Q: We have a nanobody modelled against ribosome maturation factor RimM from Desulfovibrionaceae, with residues numbered sequentially along each chain.

Target: MSDRNEAGRGMVLVGTVVKPHGIRGEVCVEHYADSPELFQRGQIVFLGQPRKKNTRLSIRTVRQHKGRLLLTLQGVDDRNAAELLRGAELYVPESQLPELDDGDFYLRDLLGLTVQQADGTELGVLERFFEAPGQITWVVIHPSGREILLPAVDAFVDDIDLESGIITVQPPEGLVELYLAPRSAQKDE

Starting nanobody: QVQLQESGGGLVQAGGSLRLSCAASGRDFSIIVMGWFRQAPGKEREFVTAIEFSDGDTNYADSVKGRFTISRDNAKNTAYLQMNSLKPEDTAVYYCAGDVRDFSRGGILDLYWGQGTQVTVSS

A model of the two together, with the target as the first chain:
């Protein structure tokens, strides 16, 4: 994970344009916000691309599509314009985010953090999540490339340390092993 | 609710074979990963093997590699464990476990366990 959140002081990354969609300028966006209401008609977002100044745009339309958002943006009216936005990052000012209670955090702030068990065993990096009613499921990518699907409920999450970049979990017995073989002992050398 | 039903345990002579089955049942669900653990008397439960239902990718404990083979049948929501070249140290209660999305509950992901089936390998 790059330092892009740090480079955008006062600005918060809330999504990434994955690809164009269709011929009318829609872009498919992977969003990181807990609340999709942040992506509404009229919402101002800042579009960041390498070697370019951030561009201030308003959202014209938004709809959900297969776990992602389809947006149309001010001035992006056809597929050619949308194609130029592949990989672009969407930011909003921190002041536009809902206030959080002490100790709370946005799910997007957790992306890229290292997930480990209480004994220090690394499970991998939190790469994405998905929602069901009453449950957030984290997708953790182990260094081997395997995906671990972990329900992110209070009972399983021991600590989130944003300063160190480490999330400590206590999954239900057996869960991790179903996705990963127990690790072989390291050789003593 | 989703339920896991195990079958296929029993008594076998060393060097013999057994095949275990674990069938998931319920209204509307999908299996993410399913596998077996085992617990011998006086010992902690240990991982044996697991299989990802989407692509068939497998993991095995070192103690069973080459002797045990896990497979699945997505249409029947069933995993199978073929146990060959059985040894007395394979004697244990074998528990099926699965990480399953339950769409009748909105796609909630939960870990389910079977009731266990006894495998006894005699010398």
């Amino acid at each position: 994970m790059s330092d892009r959140n740090e480079a955008g002081r006062g600005m918060v990354l809330v999504g990434t344009v994955v690809k164009p969609h269709g011929i009318r300028g829609e872009v498919c966006v992977e969003h990181y916000a807990d609340s999709p209401e942040l992506f509404q008609r009229g919402q101002i977002v800042f579009l960041g691309q390498p070697r370019k100044k951030n561009t201030r745009l308003s959202i014209r339309t938004v709809r959900q599509h297969k776990g992602r958002l389809l947006l149309t943006l001010q001035g992006v009216d056809d597929r050619n314009a949308a194609e130029l936005l592949r990989g672009a990052e969407l930011y909003v000012p921190e002041s536009q985010l809902p206030e959080l209670d002490d100790g709370d955090f946005y799910l997007r702030d957790l992306l890229g953090l290292t997930v480990q068990q209480a004994d220090g065993t690394e499970l991998g990096v939190l790469e994405r999540f998905f929602e069901a009613p009453g449950q957030i499921t984290w997708v953790v990518i182990h260094p081997s490339g395997r995906e671990i699907l972990l329900p992110a409920v209070d009972a399983f999450v021991d600590d989130i340390d944003l300063e160190s970049g480490i999330i400590t979990v206590q999954p239900p017995e057996g869960l991790v092993e179903l996705y990963l073989a127990p690790r072989s002992a390291q050789k003593d050398e | 609710q989703v339920q896991l039903q195990e079958s296929g345990g029993g008594l076998v002579q060393a060097g013999g074979s057994l095949r275990l089955s674990c069938a998931a049942s319920g209204r509307d669900f999908s299996i993410i990963v399913m596998g077996w653990f085992r617990q011998a008397p006086g010992k902690e439960r240990e991982f044996v093997t697991a299989i990802e239902f989407s692509d068939g990718d497998t993991n095995y404990a070192d103690s069973v590699k080459g002797r045990f083979t896990i497979s699945r049948d997505n249409a029947k929501n069933t995993a199978y464990l073929q146990m060959n070249s059985l040894k007395p140290e394979d004697t244990a209660v074998y528990y099926c476990a699965g990480d399953v999305r339950d769409f009748s509950r909105g796609g909630i992901l939960d870990l389910y366990w079977g009731q266990g089936t006894q495998v006894t390998v005699s010398s």

How does it sit?

A: All structures and binding outcomes here are computational estimates, and none has been measured. The nanobody's V33, F37, A50, D99 and L111 gather around a target helix bearing L175, L178 and Y179. In CDR3, its L109 rests on the target's L149 and makes a backbone hydrogen bond to Q135. Around the edge, the nanobody's R45 and D57 form salt bridges with the target's E173 and R146. This is our initial working design, against which variants are compared.

Q: What does L111->R in CDR3 do?

A: It is predicted to impair binding severely. The leucine lies against the target's L175, whereas the arginine variant has no reliable placement. A charge is probably costly beside that hydrocarbon side chain.

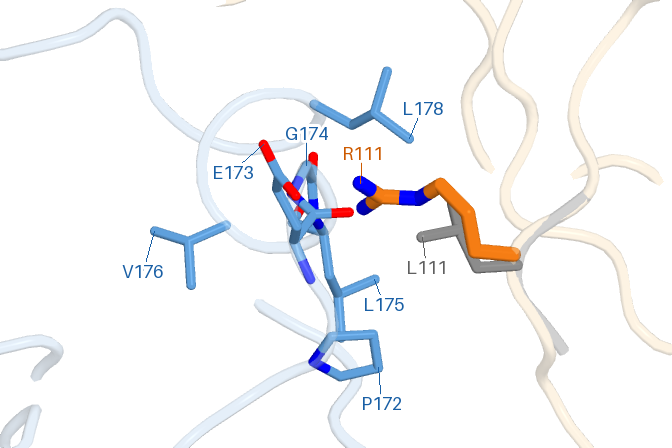
L111->R near the target's P172, L175 and L178, with the old side chain gray, the new one orange and target residues blue. Throughout, dashed lines are the polar contacts of just the one model drawn; only those that persist from model to model count as bonds in the text.

Q: What about V33->Y in CDR1 with G106->F in CDR3?

A: The predicted effect is strongly negative. V33 nestles against the target's L178 and Y179, while G106 only grazes its A132 and P133. With both rings added, the binding position becomes uncertain. Crowding is plausible, but either mutation could be responsible.

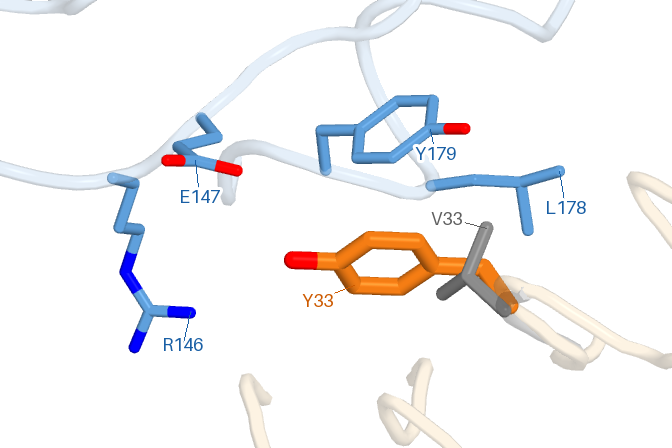
V33->Y beside the target's L178 and Y179.

Q: How does L109->W in CDR3 fare?

A: Predicted binding is reduced. Tryptophan keeps the backbone bond to the target's Q135 and the contact with L149, and also reaches its F130 and T137. These contacts do not explain the decline, so touching more residues is no guarantee of improvement.

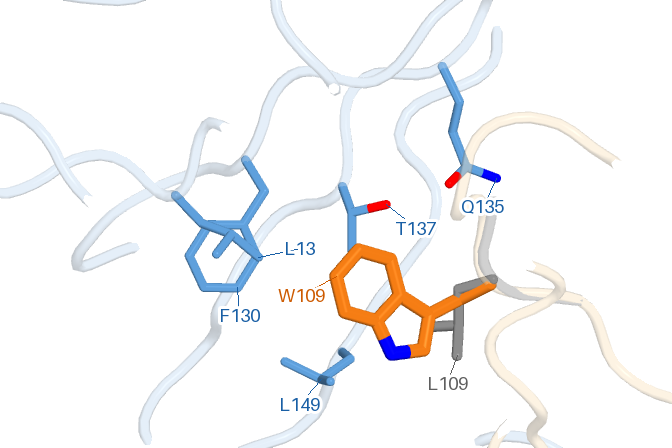
L109->W among the target's F130, Q135, T137 and L149.

Q: Suppose CDR3 takes D99->G and V100->G.

A: That variant scores far below the working design and has no dependable pose. D99 touches the target's L175 and hydrogen-bonds to Y179, while V100 has no lasting partner. Adjacent glycines remove that bonding side chain and may also loosen the loop.

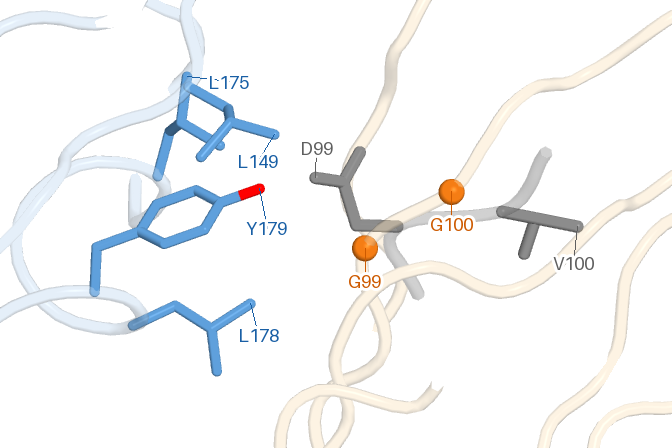
D99->G and V100->G near the target's L175, L178 and Y179.

Q: And D99->E alone?

A: Predicted binding is improved, and this becomes the working design. Glutamate keeps the contacts with the target's L175 and Y179, including the hydrogen bond, and its extra methylene may let it reach more comfortably. Elsewhere, the nanobody's E52, S54 and F103 pick up the target's R51, P50 and T16 respectively, while A97 leaves the target's L178, so the gain may not be purely local.

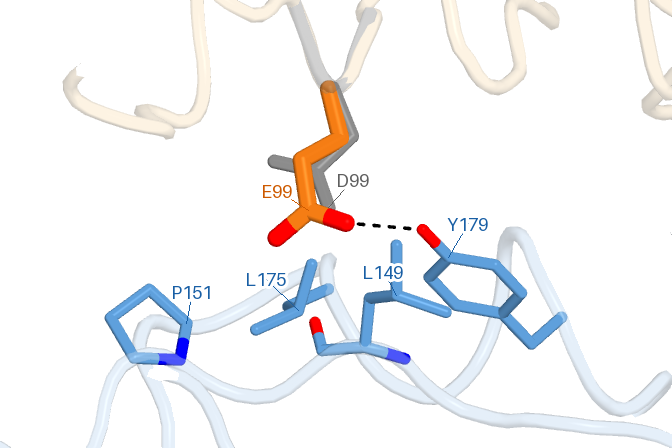
D99->E beside the target's L175 and Y179.

Q: What does the same lengthening do in CDR2, with D57->E?

A: Predicted binding is essentially unchanged, so D57 stays. In the working design, the aspartate now pairs with the target's R51, whereas glutamate pairs with its R146. The nanobody's E52 and S54 also lose their new contacts. Either acid apparently finds an arginine at this edge.

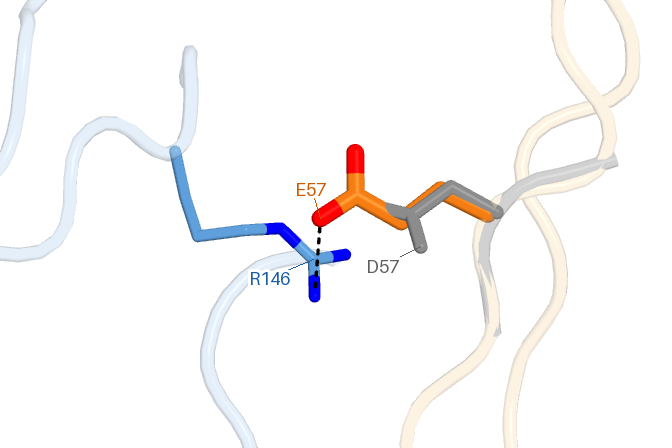
D57->E with the target's R146.

Q: What happens with L111->Y?

A: It is predicted to destabilize the complex greatly. Leucine's contact with the target's L175 gives way to an unresolved arrangement. Since arginine does likewise, this spot seems to suit a compact nonpolar side chain over a larger one with a polar tip.

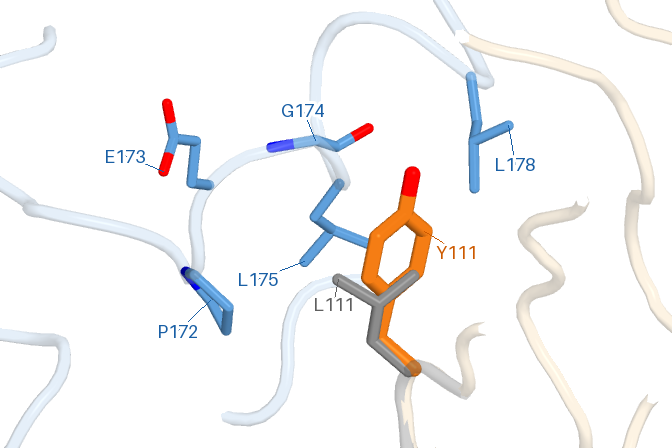
L111->Y near the target's P172, L175 and L178.

Q: How about F29->L in CDR1 with F103->Y in CDR3?

A: The predicted effect is positive, and both mutations carry forward. Position 29 has no consistent target contact either way. F103 lies on the target's T16, V18 and E30, while tyrosine only brushes its K66. The nanobody's R101 gains a hydrogen bond to the target's T137, and L109 reaches the target's P151, although E52 and S54 part from the target's R51 and P50. CDR3 may be better seated, but neither mutation can be credited alone.

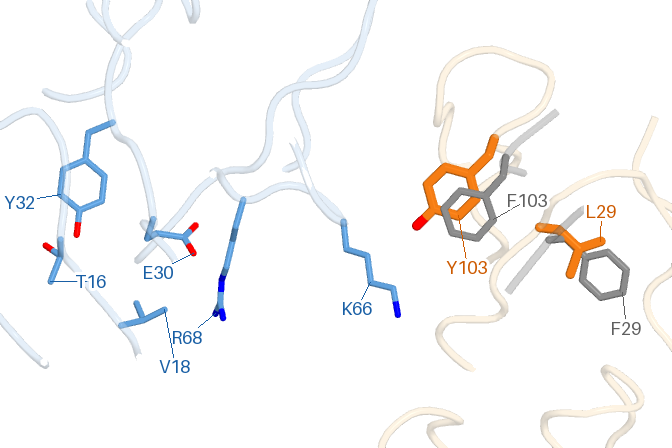
F103->Y and F29->L, with the target's T16, V18, E30 and K66.

Q: What comes of E99->L with L109->H?

A: Predicted binding is sharply reduced, and no trustworthy pose emerges. Leucine cannot supply E99's hydrogen bond to the target's Y179, and histidine brings polarity where L109 meets the target's L149 and P151. Either could contribute.

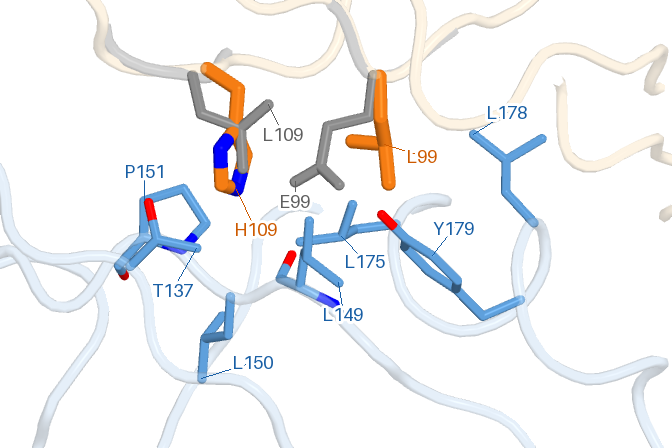
L109->H and E99->L near the target's L149, P151 and Y179.

Q: And R101->G with G106->L, both in CDR3?

A: This pair scores below the working design. Glycine gives up R101's bond to the target's T137, while the new leucine settles on the target's P133. The nanobody's L111 gains the target's P172, but L109 loses the target's P151. The added packing seemingly fails to offset the losses, and moving a glycine may also alter the loop's shape.

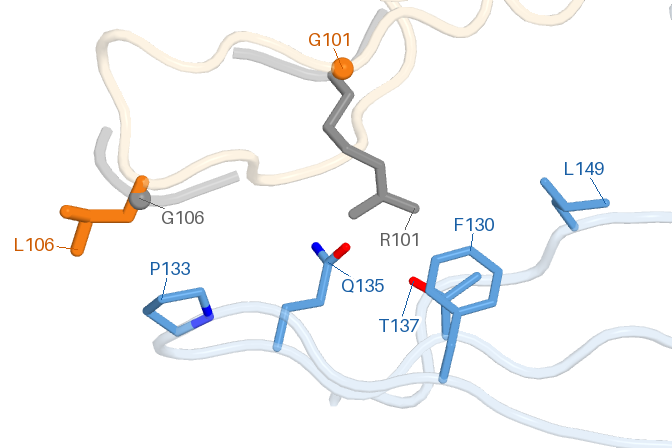
R101->G and G106->L near the target's F130, P133 and T137.

Q: What follows from N59->L in CDR2 with L109->K?

A: Together they are predicted to impair binding heavily, leaving the pose undetermined. N59 hydrogen-bonds to the target's R146 and the backbone of Y179, which a leucine side chain cannot do. Lysine, meanwhile, would put a charge by the target's nonpolar L149 and P151. The two effects cannot be separated.

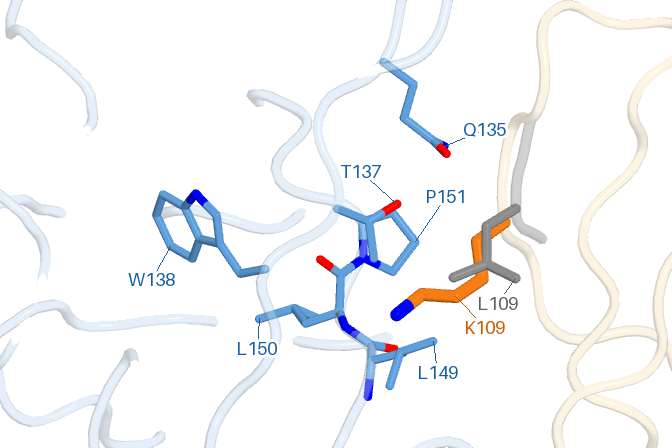
L109->K near the target's T137, L149 and P151.

Q: How does E52->R in CDR2 fare with R101->M?

A: The variant scores above the working design and replaces it. E52's salt bridge, by now with the target's R146, disappears, and arginine only skims the target's E147. Methionine trades the bond to the target's T137 for contact with F130, and the nanobody's L111 gains the target's P172. A flexible nonpolar chain plausibly suits that aromatic ring, though its share of the gain is unknown. Evidently, neither lost polar link is essential in the model.

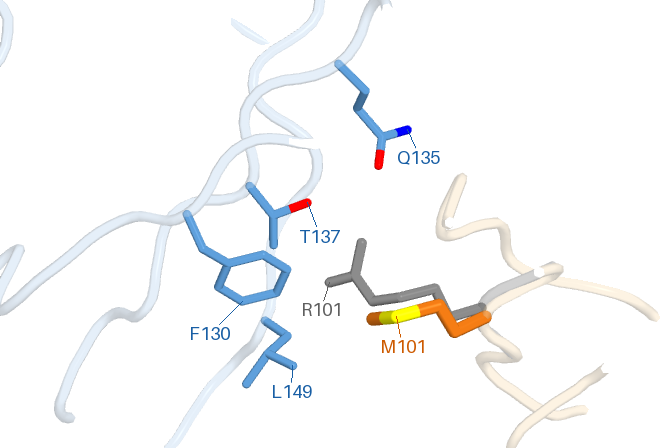
R101->M near the target's F130 and T137.

Q: What about V33->A with E99->G?

A: Their predicted effect is negative. Alanine still meets the target's L178 and Y179, but glycine hardly reaches them and lacks glutamate's hydrogen bond. The nanobody's F37 and L109 also lose the target's L178 and P151 respectively. Shrinking both side chains probably leaves the centre underfilled.

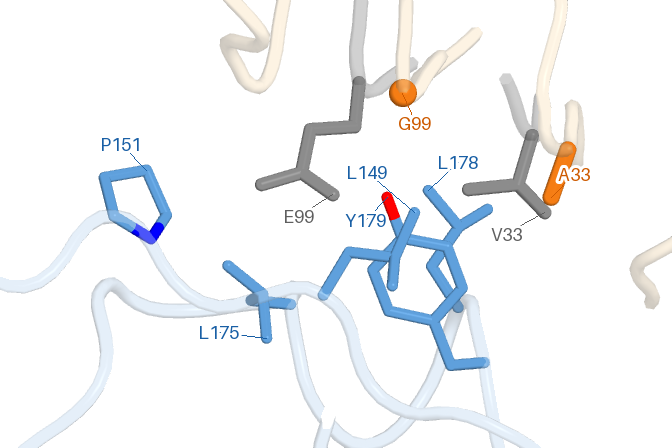
E99->G and V33->A near the target's L175, L178 and Y179.

Q: And E99->L with L109->V?

A: This is predicted to destabilize the complex. L99 touches the target's Y179 without a hydrogen bond and misses L175. Valine keeps the backbone bond to the target's Q135 but swaps L149 and P151 for F130 and T137. The nanobody's R52 also approaches the target's like-charged R146. Since L99 permits a defined pose here, histidine may explain the earlier pair's steeper fall, although the working design has changed since.

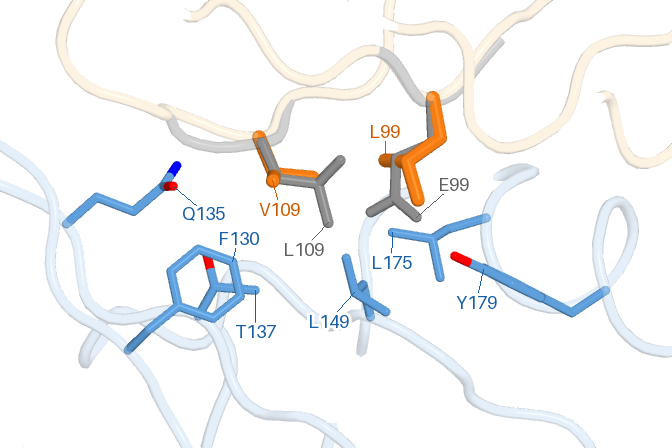
L109->V and E99->L with the target's F130, T137, L149 and Y179.

Q: What do I108->L and L109->Q do in CDR3?

A: The variant scores far below the working design. L108 retains little of isoleucine's contact with the target's Q135. Glutamine keeps the backbone bond and the contact with the target's P151, and adds a hydrogen bond to T137, but leaves L149. That bond seems a poor trade for nonpolar packing, though both mutations may matter.

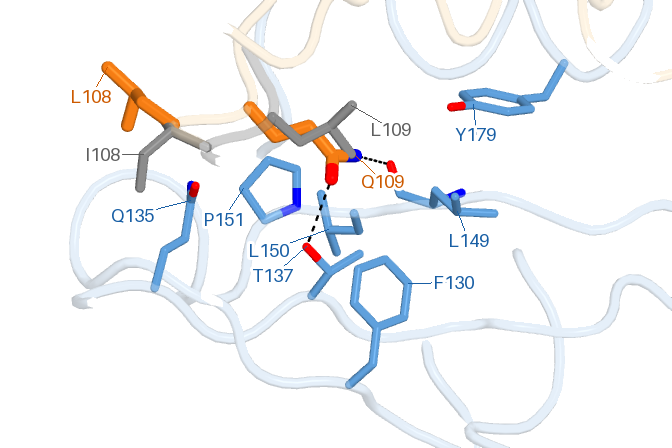
L109->Q and I108->L near the target's Q135, T137, L149 and P151.

Q: How about N59->A with E99->R?

A: Predicted binding is greatly reduced, with no credible placement. Alanine cannot make N59's hydrogen bond to the target's R146. Arginine reverses the charge and adds bulk where E99 fits against the target's L175 and Y179. Either change could upset the fit.

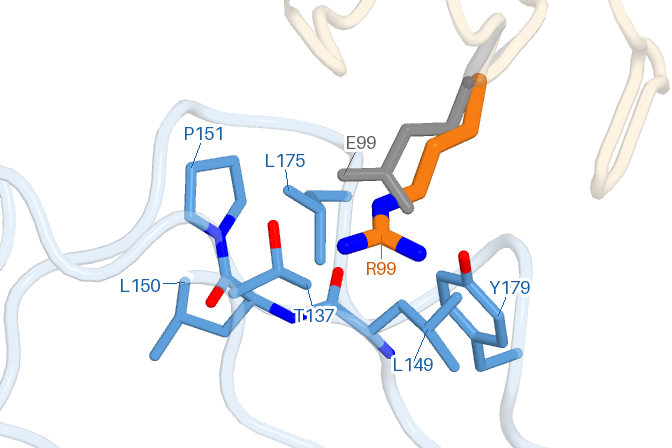
E99->R near the target's L149, L175 and Y179.

Q: What does S30->R in CDR1 do?

A: The predicted effect is about neutral, so S30 stays. Serine has no regular partner, and arginine comes near the target's R68. Like charges at this fringe apparently cost little, perhaps because water screens them.

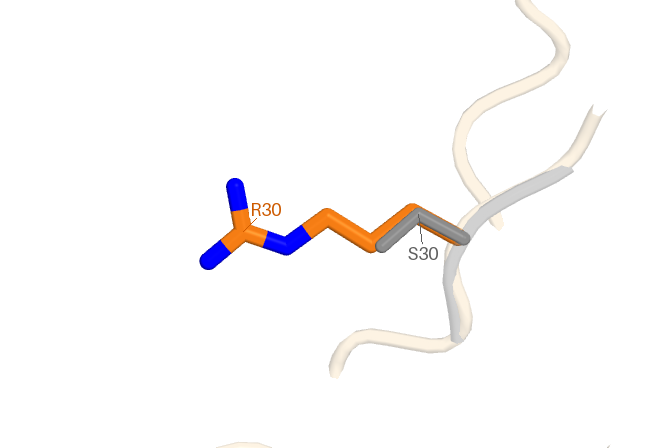
S30->R, with no target residue close enough to be drawn.

Q: Which design comes out best overall?

A: The one carrying F29->L, E52->R, D99->E, R101->M and F103->Y. It scores far above the start, and its interface is predicted with confidence.

Final nanobody: QVQLQESGGGLVQAGGSLRLSCAASGRDLSIIVMGWFRQAPGKEREFVTAIRFSDGDTNYADSVKGRFTISRDNAKNTAYLQMNSLKPEDTAVYYCAGEVMDYSRGGILDLYWGQGTQVTVSS

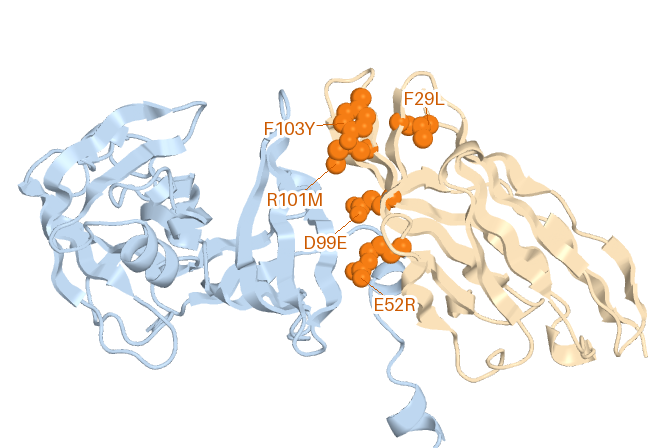
The final complex, with the target pale blue, the nanobody pale orange and side chains differing from the start as orange spheres.

Q: What does this target want from a binder?

A: The predictions favor close, largely nonpolar packing around the target's L175, L178 and Y179, supplied by the nanobody's V33, F37, A50 and L111. Among them, position 99 does best as glutamate, hydrogen-bonded to the target's Y179. Position 109 favors leucine against the target's L149 and P151, with its backbone bonded to Q135. Methionine at 101 appears to suit the target's F130, although that evidence comes from a paired mutation.

At the rim, the best design keeps R45 paired with the target's E173, and D57 and N59 with the target's R146. Position 57 accepts either acid, and position 30 tolerates arginine.

The predictions argue against arginine or tyrosine at 111 and tryptophan at 109. Less firmly, because the mutations come in pairs, they discourage polar side chains at 109, resizing V33, replacing N59 with a nonpolar residue, and putting glycine, leucine or arginine at 99.